A nanobody against an Amycolatopsis DUF3558 protein

Target, the DUF3558 domain-containing protein from Amycolatopsis (possibly one domain of it): MWRPTKSDNGCASQKHGFGSVSIYLVPEAGIDQLSPGQGSKIPTRVGSREAVEIPGDAGKQACTVAIAVTKGSRMTASTSLNKGTNEEACALSREIATAAEPELPRGN

Starting nanobody, numbered sequentially along its chain: QVQLQESGGGLVQAGGSLRLSCAASGRTFMVLMMGWFRQAPGKEREFVATIRRVLGIAYYTDSVKGRFTISRDNAKNTVYLQMNSLKPDDTAVYYCAAEFLFSSEPYRPEEYDYWGQGTQVTVSS

A model of the two together, with the target as the first chain:
């Protein structure tokens, strides 16, 4: 069972024996300002929004998908797995980001 | 944190159809798996169908394959169970269930974090 932890701008969760996930709004920095960590930023899209994917950003079995909310703000979905591959972590981060995208603020 | 509201249950003749709906509200963005369980009087709650709502991958118990279809409308945070060719053995209270993220064993009720109050489906012979 996943064990969630809440914060003002997001949520993190751990599942014993499986891994951890997090999702956070970062109102003060866009995807251009996101550090790739140990990986490389791969341009992508989530829905109609500009995004980046960073396989291996936290080392083995990790991946972050981040969505540009505005030029200066982002949503970050990150996965670290106890076992598996960066690709498996990326698949989960993409799924989380895709689920969250409709709830992000929209400009007009 | 997440509330589930079922609708669409009722009384139907054998061979008929019903469509159940389950709307999720609250902090739903981390709920990736939603589905249905059912419980007949005197029996244990049993798995019916579940869907990994972003990926669209559905899982069914054997006795409903080909008759029931689970689907989702992610814009409404809603899943549906289309039940065709209903049999008296399908009579039960149907519960919507949702899981924070997902499980590799989606047929197990203990893997689901949130539950609706249930909706009665009665299939007359």
């Amino acid at each position: 069972m996943w064990r969630p932890t809440k914060s003002d701008n997001g949520c993190a969760s751990q599942k014993h024996g499986f891994g951890s996930v997090s999702i956070y709004l970062v109102p003060e920095a866009g995807i251009d300002q996101l550090s790739p960590g140990q990986g490389s930023k791969i341009p992508t899209r989530v829905g109609s929004r500009e995004a980046v994917e960073i396989p291996g950003d936290a080392g083995k079995q990790a991946c972050t998908v981040a969505i540009a909310v505005t030029k200066g703000s982002r949503m970050t979905a990150s996965t670290s797995l106890n076992k598996g591959t960066n690709e498996e972590a990326c698949a989960l981060s993409r799924e989380i980001a895709t689920a969250a995208e409709p709830e992000l603020p929209r400009g007009n | 944190q997440v509330q589930l509201q079922e609708s669409g249950g009722g009384l139907v003749q054998a061979g008929g159809s019903l469509r159940l709906s389950c709307a999720a509200s609250g902090r739903t963005f981390m709920v990736l798996m939603m589905g249905w369980f059912r419980q007949a009087p005197g029996k244990e709650r049993e798995f019916v169908a579940t869907i990994r709502r972003v990926l669209g991958i559905a899982y069914y118990t054997d006795s409903v394959k080909g008759r029931f279809t689970i689907s989702r409308d992610n814009a409404k945070n809603t899943v549906y169970l289309q039940m065709n060719s209903l049999k008296p053995d399908d009579t039960a209270v149907y519960y919507c269930a949702a899981e924070f993220l997902f499980s590799s064993e989606p047929y197990r009720p203990e893997e689901y974090d949130y539950w609706g109050q249930g909706t009665q489906v009665t299939v007359s012979s």

Nothing was tested at the bench, so every structure and every change in binding described here is a model's prediction.

1. The nanobody substitutions Arg27→Phe, Arg52→Ser, Leu101→Trp and Phe102→Leu were together predicted to weaken binding. The model could not place this mutant reliably. Serine could not keep the salt bridge from CDR2's Arg52 to target Glu95, and tryptophan may have crowded the site that CDR3's Leu101 filled against target Trp2, Val21 and Ile96. The starting sequence remained the working design.

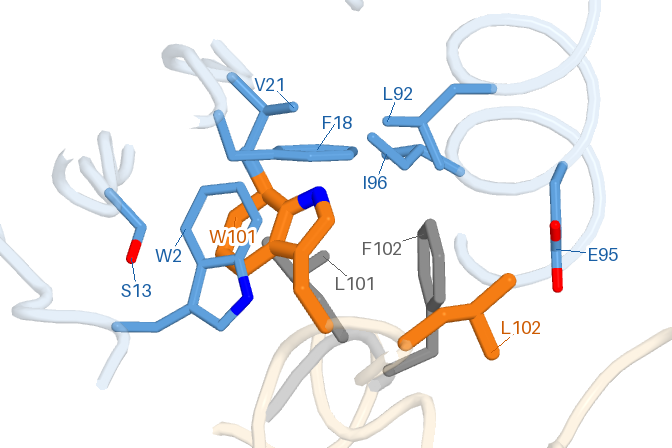
Leu101→Trp and Phe102→Leu near target Trp2, Val21, Leu92 and Ile96, with old side chains gray, new ones orange and target residues blue. In every panel, a dashed line is a polar contact in that particular model; the discussion ignores those that don't recur across predictions.

2. With Val54→Ile and Phe100→Trp, the nanobody was less likely to bind, by the model. Val54 in CDR2 had rested on the target's helical Glu95, Thr98 and Ala99, and Phe100 in CDR3 on target Pro4, Cys11 and Ser13. Both substitutions added bulk while keeping the side chain's character, but with no dependable structure for the mutant, the cause of the loss stayed unclear.

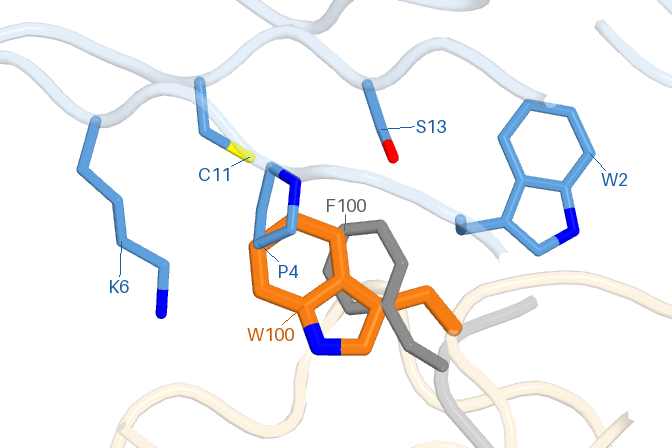
Phe100→Trp beside target Trp2, Pro4, Cys11 and Ser13.

3. Phe29→Tyr with Phe100→Ser left predicted binding about the same. In CDR1, the tyrosine kept the old ring's contacts with target Ile23 and Ala100 and also reached target Glu103, while the small serine in CDR3 made no lasting contact. Either the gain offset the loss or Phe100 had contributed little. Neither substitution was kept.

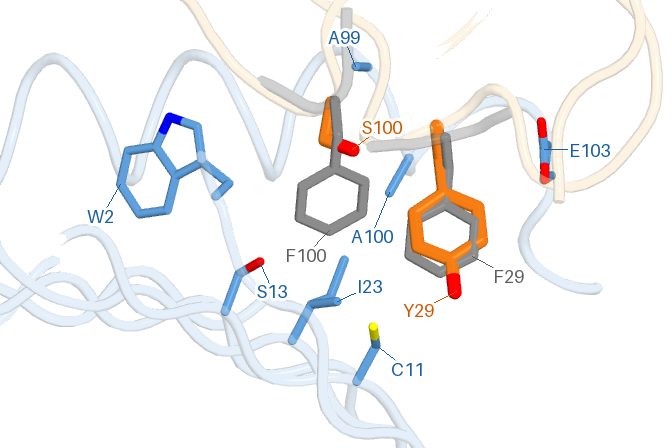
Phe29→Tyr and Phe100→Ser with target Cys11, Ser13, Ile23, Ala100 and Glu103.

4. Glu99→Arg and Glu105→Ser, both in CDR3, were predicted to diminish binding. Neither glutamate had held a stable contact with the target, and the mutant's placement was uncertain, so the contacts offered no explanation. The shift toward positive charge, or a change in loop shape, may have mattered.

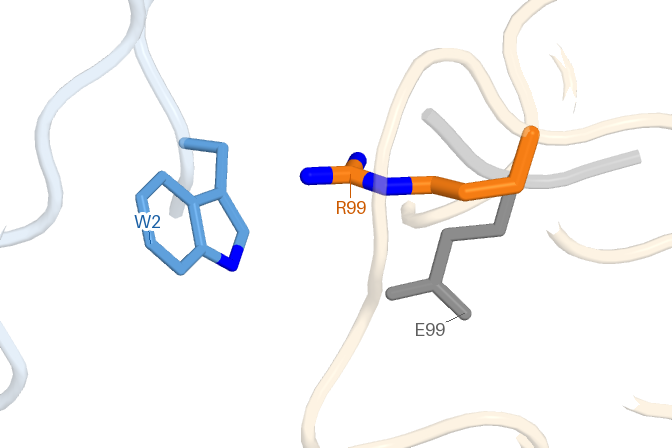
Glu99→Arg near target Trp2.

5. The mutant carrying Leu32→Tyr and Phe100→Val was predicted to bind more weakly, and the model found no convincing position for it. Leu32 in CDR1 had lain against target Glu95, where an aromatic ring might not have fitted. Valine also shortened the nanobody's reach toward target Pro4, Cys11 and Ser13, though mutant 3 had tolerated an even smaller residue there.

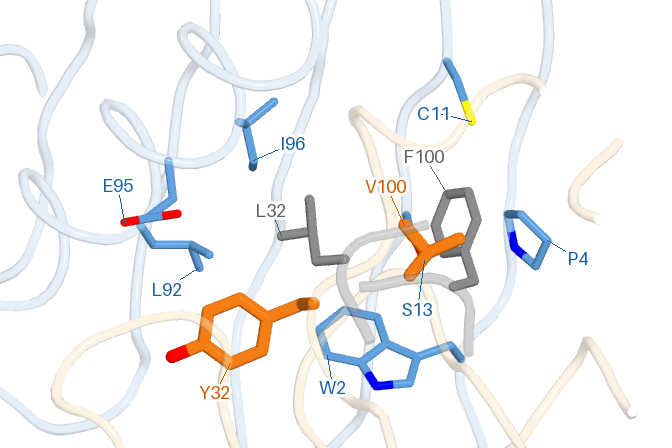
Phe100→Val and Leu32→Tyr among target Pro4, Cys11, Ser13 and Glu95.

6. Combining Phe29→Ile, Val54→Ala, Leu101→Tyr and Asp113→Ser was predicted to weaken binding. No trustworthy complex emerged. The first two trimmed side chains that had covered the target's helical surface around Ala99 and Ala100, and the tyrosine brought a larger, more polar group to the site by target Val21 and Ile96. Nanobody Asp113 had made no regular contact.

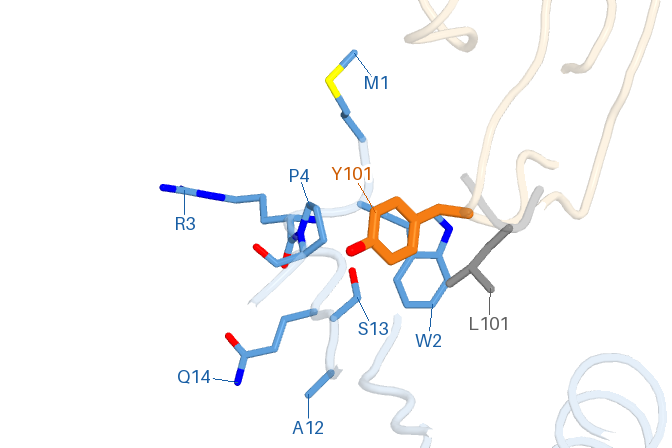
Leu101→Tyr near target Trp2, Pro4 and Ser13, with the mutant overlaid on the earlier design's pose.

7. By the model, Arg52→His, Arg53→Tyr, Leu55→Gly and Asp113→Thr made binding less likely. The nanobody's Arg52 and Leu55 had both pressed against target Glu95, while its Arg53 only grazed target Ala99. Histidine is shorter than arginine and mostly uncharged, and glycine has no side chain, so CDR2 plausibly lost its grip on that glutamate. The mutant's pose was too uncertain to confirm this.

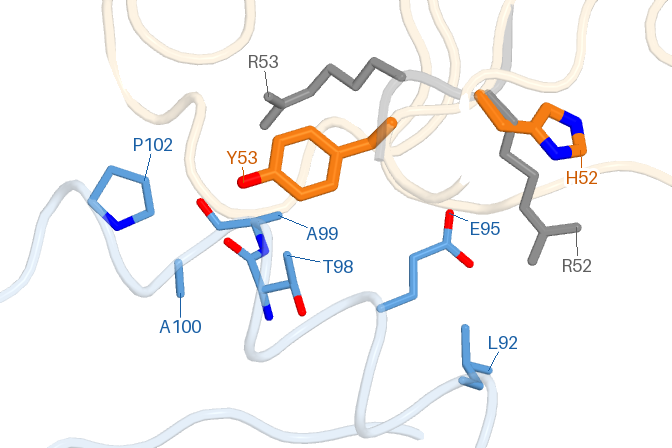
Arg52→His and Arg53→Tyr near target Glu95, Thr98 and Ala99, superimposed on the earlier design's pose.

8. Phe29→Arg, Phe100→Val, Phe102→Ile and Asp113→Val gave a mutant predicted to bind more weakly. It lacked a reliable docked structure. The substitutions stripped aromatic rings from both CDR1 and CDR3, including that of Phe102, which had leaned on target Leu92. They also put a charge where nanobody Phe29 had met the nonpolar target residues Ile23 and Ala100, probably a poor match.

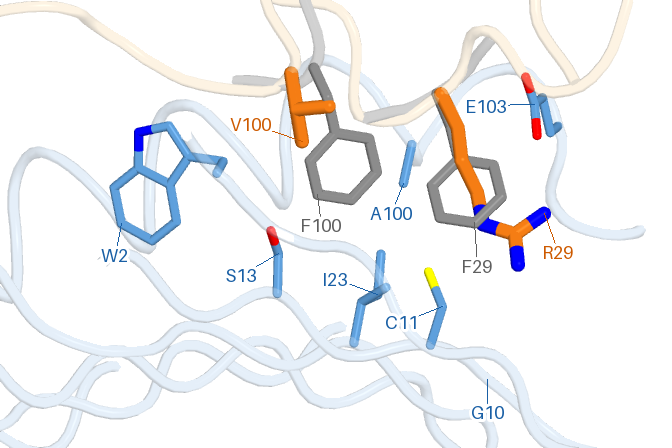
Phe29→Arg and Phe100→Val with target Cys11, Ser13, Ile23, Ala100 and Glu103.

9. Phe29→Trp, Val54→Asp, Leu101→Lys and Phe102→Thr were predicted to diminish binding, and the model could not settle on a complex. Charge was a likely problem. The aspartate replaced a residue touching target Glu95, inviting repulsion, and the lysine replaced one nestled among hydrophobic target residues Trp2, Val21 and Ile96, where shedding water would be costly.

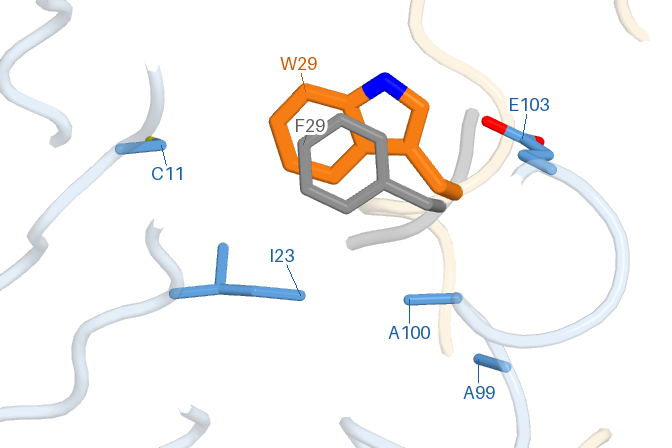
Phe29→Trp near target Ile23, Ala100 and Glu103, overlaid on the earlier design's pose.

10. A nanobody with Arg27→Leu, Leu32→Phe, Val54→Thr and Phe102→Pro was less likely to bind, by the model. Its position on the target was unresolved. The backbone of nanobody Phe102 had hydrogen-bonded to target Trp2, and proline, which restricts the backbone and lacks an amide hydrogen, could have disturbed that bond. The new ring and hydroxyl near target Glu95 were other possible causes.

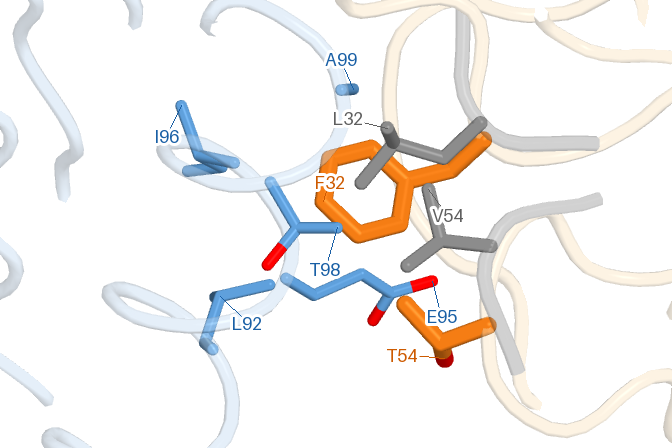
Val54→Thr and Leu32→Phe near target Glu95, Thr98 and Ala99, laid over the earlier design's pose.

11. Arg27→Lys, Phe29→Tyr, Met30→Asp and Val54→Phe were predicted to weaken binding, leaving no credible pose. Since mutant 3 had tolerated the tyrosine, suspicion fell more on the others. Aspartate put a charge where nanobody Met30 had touched target Ile23, and phenylalanine may have been too large for valine's place against the target helix.

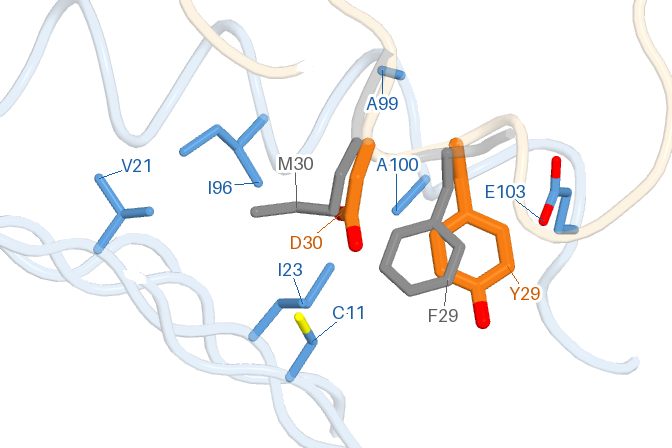
Phe29→Tyr and Met30→Asp near target Val21, Ile23 and Ala100, superimposed on the earlier design's pose.

12. Val54→Ile, Phe100→Trp, Leu101→Ile and Ser104→Pro were predicted to strengthen binding, and this mutant became the working design. Nanobody Ile54 kept valine's contacts, and Trp100 spread across target Cys11, Ala12, Ser13, Val21 and Ile23. In the same loop, Ile101 added target Leu92 to leucine's former partners, and Pro104 met target Phe18, where serine had made no lasting contact. Nanobody Phe29 gained target Ala99, while Met30 left target Ile23. The first two substitutions had fared poorly as mutant 2, so Ile101, Pro104 or both made the difference, perhaps by stiffening CDR3 and extending its nonpolar face.

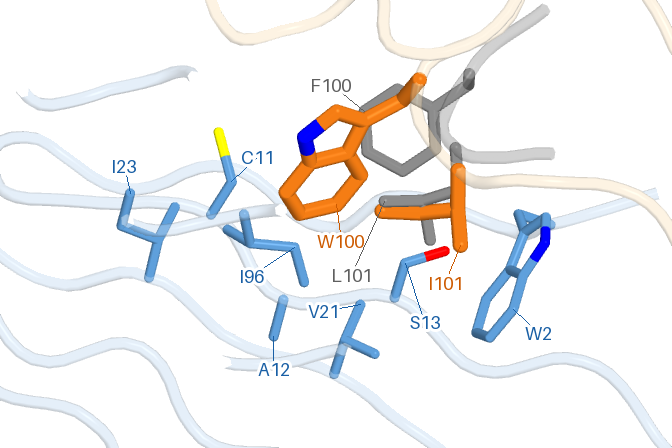
Phe100→Trp and Leu101→Ile against target Trp2, Cys11, Ser13, Val21, Ile23 and Ile96.

13. Adding Arg27→Gly, Met30→Leu, Ile57→Thr and Glu99→Ile was predicted to boost binding, and all four were carried forward. Of the new side chains, only Leu30 reached the target, brushing its Ile96 and Ala99 where methionine had brushed its Cys11. The nanobody shifted, bringing its Trp100 against target Trp2. Its Thr28 lost a hydrogen bond to target Glu103, its Phe29 left target Ile23, and its Ile54 left target Ala99. The new seating may have been the benefit, but no single substitution could be credited.

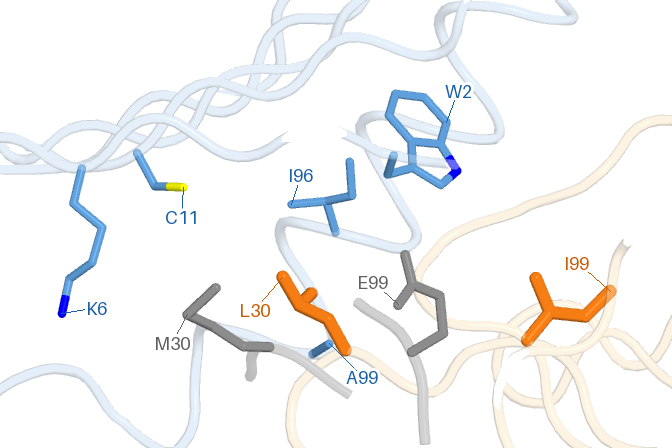
Met30→Leu and Glu99→Ile with target Trp2, Cys11, Ile96 and Ala99.

14. Ile101→Leu with Pro104→Ile was predicted to bind more weakly than the working design. The two CDR3 positions still touched target Trp2 and Phe18, respectively, and the nanobody even gained contacts from Ile54 to target Ala99 and from Phe102 to target Ile96. The contacts therefore did not explain the result. Losing proline's rigidity or isoleucine's branching near the backbone might have loosened the loop.

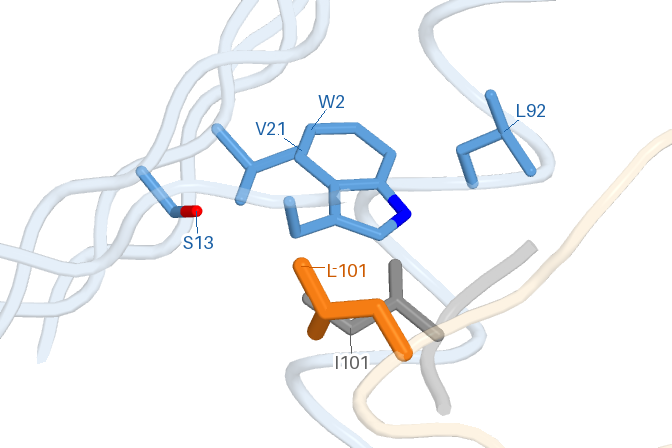
Ile101→Leu beside target Trp2, Ser13, Val21 and Leu92.

15. Ile54→Val and Glu111→Trp were predicted to diminish binding. In the working design, CDR3's Glu111 formed a salt bridge with target Lys15, whereas tryptophan could only lie against that lysine. Valine kept target Glu95 and Thr98 and regained Ala99, and nanobody Ile101 picked up target Val21. The lost charge pair was the likelier cause, although it was not tested alone.

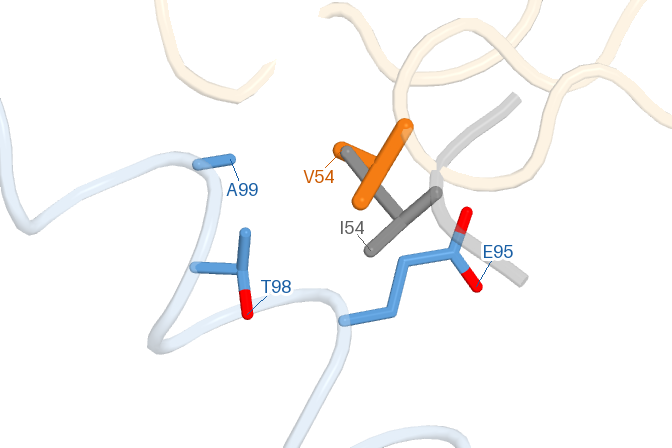
Ile54→Val against target Glu95, Thr98 and Ala99.

16. Arg53→Leu in CDR2 and Pro106→Tyr in CDR3 made the nanobody more likely to bind, by the model, and both joined the working design. Neither position held a stable target contact before or after, and the only interface change was that nanobody Phe29 lost touch with target Glu103. Any benefit was presumably indirect, through loop shape or overall charge.

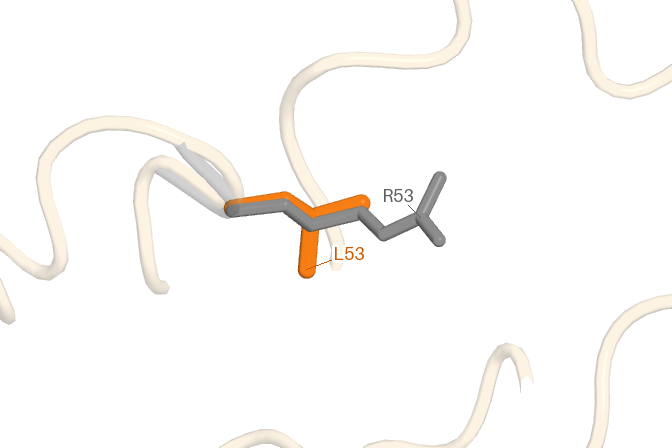
Arg53→Leu, with no target residue close enough to be drawn.

17. The CDR3 pair Phe102→Thr and Ser103→Thr was predicted to weaken binding. Nanobody Thr102 kept the backbone hydrogen bond to target Trp2 but lost the ring's contacts with target Phe18 and Leu92. Its neighbor at 103 only skimmed target Lys15 either way, and nanobody Trp100 gained target Ser13. This suggested that the backbone bond was not enough without a large hydrophobic side chain.

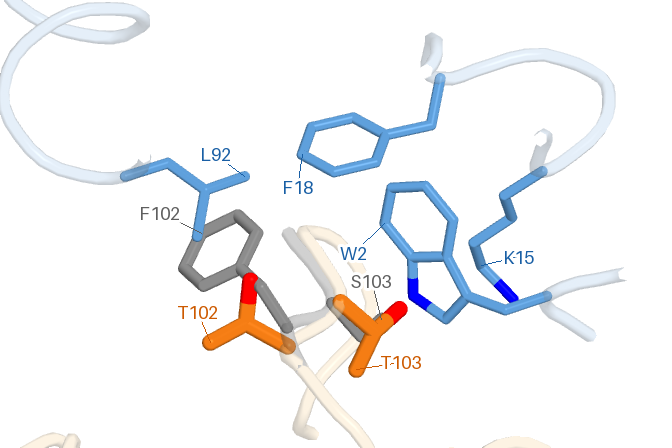
Phe102→Thr and Ser103→Thr with target Trp2, Lys15, Phe18 and Leu92.

18. Gly27→Arg, Leu30→Gly, Ile54→Val and Ile101→Leu were predicted to diminish binding sharply. The arginine sat near target Lys6, pairing like charges, and glycine gave up the contact that nanobody Leu30 now made with target Ile96. Nanobody Leu101 touched target Val21 instead of Trp2 and Leu92, and nanobody Trp100 came away from target Pro4. Valine again added target Ala99. Repulsion and lost hydrophobic contact probably compounded each other.

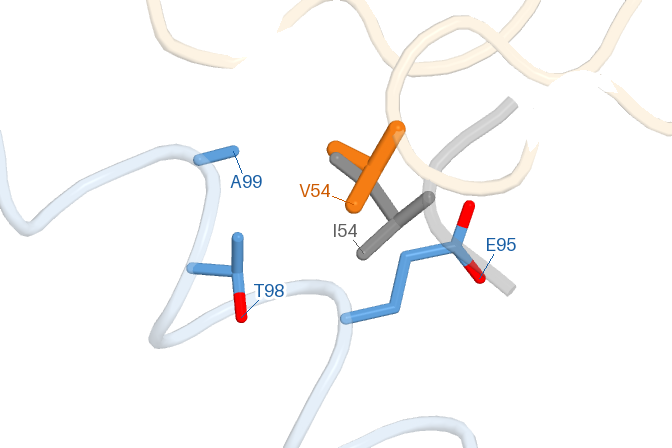
Ile54→Val beside target Glu95, Thr98 and Ala99.

19. With Trp100→Leu and Ile101→Leu, the mutant was predicted to bind far more weakly, and the model could no longer dock it with any certainty. Nanobody Trp100 had covered target Trp2 and Pro4, and Ile101 had bridged target Trp2 and Leu92. Leucine is hydrophobic too, so the loss pointed to shape and size, with both neighboring side chains around target Trp2 altered at once.

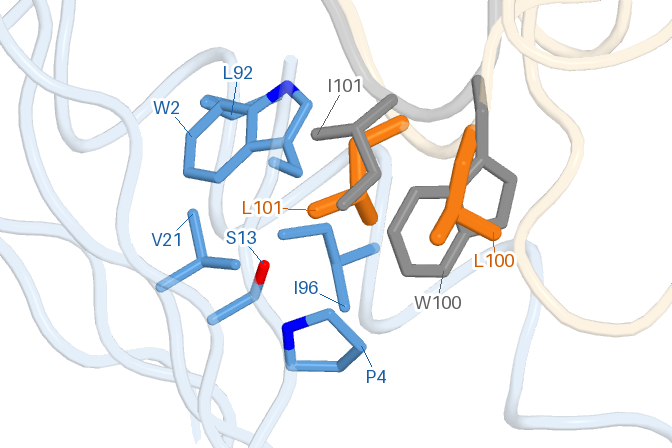
Ile101→Leu and Trp100→Leu among target Trp2, Pro4, Val21, Leu92 and Ile96.

The best design overall was mutant 16, which accumulated the substitutions of mutants 12, 13 and 16. It had a confidently modelled interface and was predicted to bind far more tightly than the start.

Final nanobody: QVQLQESGGGLVQAGGSLRLSCAASGGTFLVLMMGWFRQAPGKEREFVATIRLILGTAYYTDSVKGRFTISRDNAKNTVYLQMNSLKPDDTAVYYCAAIWIFSPEYYRPEEYDYWGQGTQVTVSS

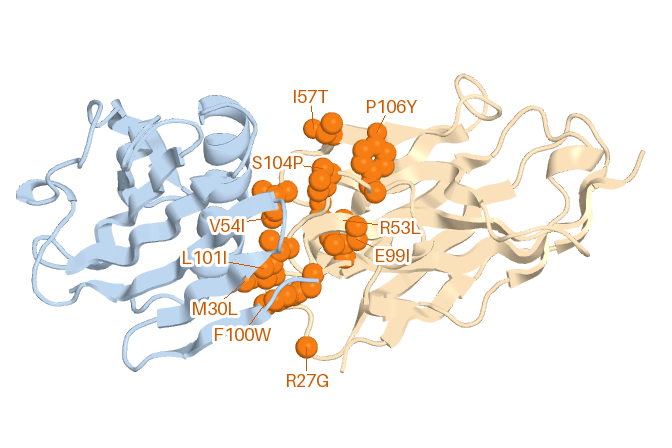
The final complex, with the target pale blue, the nanobody pale orange and side chains that differ from the start as orange spheres.

For this target, the predictions favored a hydrophobic CDR3 with a specific shape. Its Trp100 covered target Trp2 and Pro4, and its Ile101 lay between target Trp2 and Leu92. Its Phe102 supplied a backbone hydrogen bond to target Trp2 and a ring against target Phe18 and Leu92, while its Pro104 also rested on Phe18. Along the target's helical face, the model favored nonpolar nanobody side chains: Phe29 on Ala100, Leu30 on Ile96, Leu32 and Leu55 on Glu95, and Ile54 on Glu95 and Thr98. Salt bridges completed the interface, from nanobody Arg52 to target Glu95 and from nanobody Glu111 to target Lys15.

The predictions argued against removing either charge pair, replacing nanobody Phe102, or returning position 101 to leucine. They also disfavored charged residues at nanobody positions 29, 30, 54 and 101, aromatic rings at 32, and, in the final pose, a positive charge at 27 near target Lys6. Every mutant carried several substitutions, so these preferences were inferred from combinations, and added contacts alone did not reliably improve predicted binding.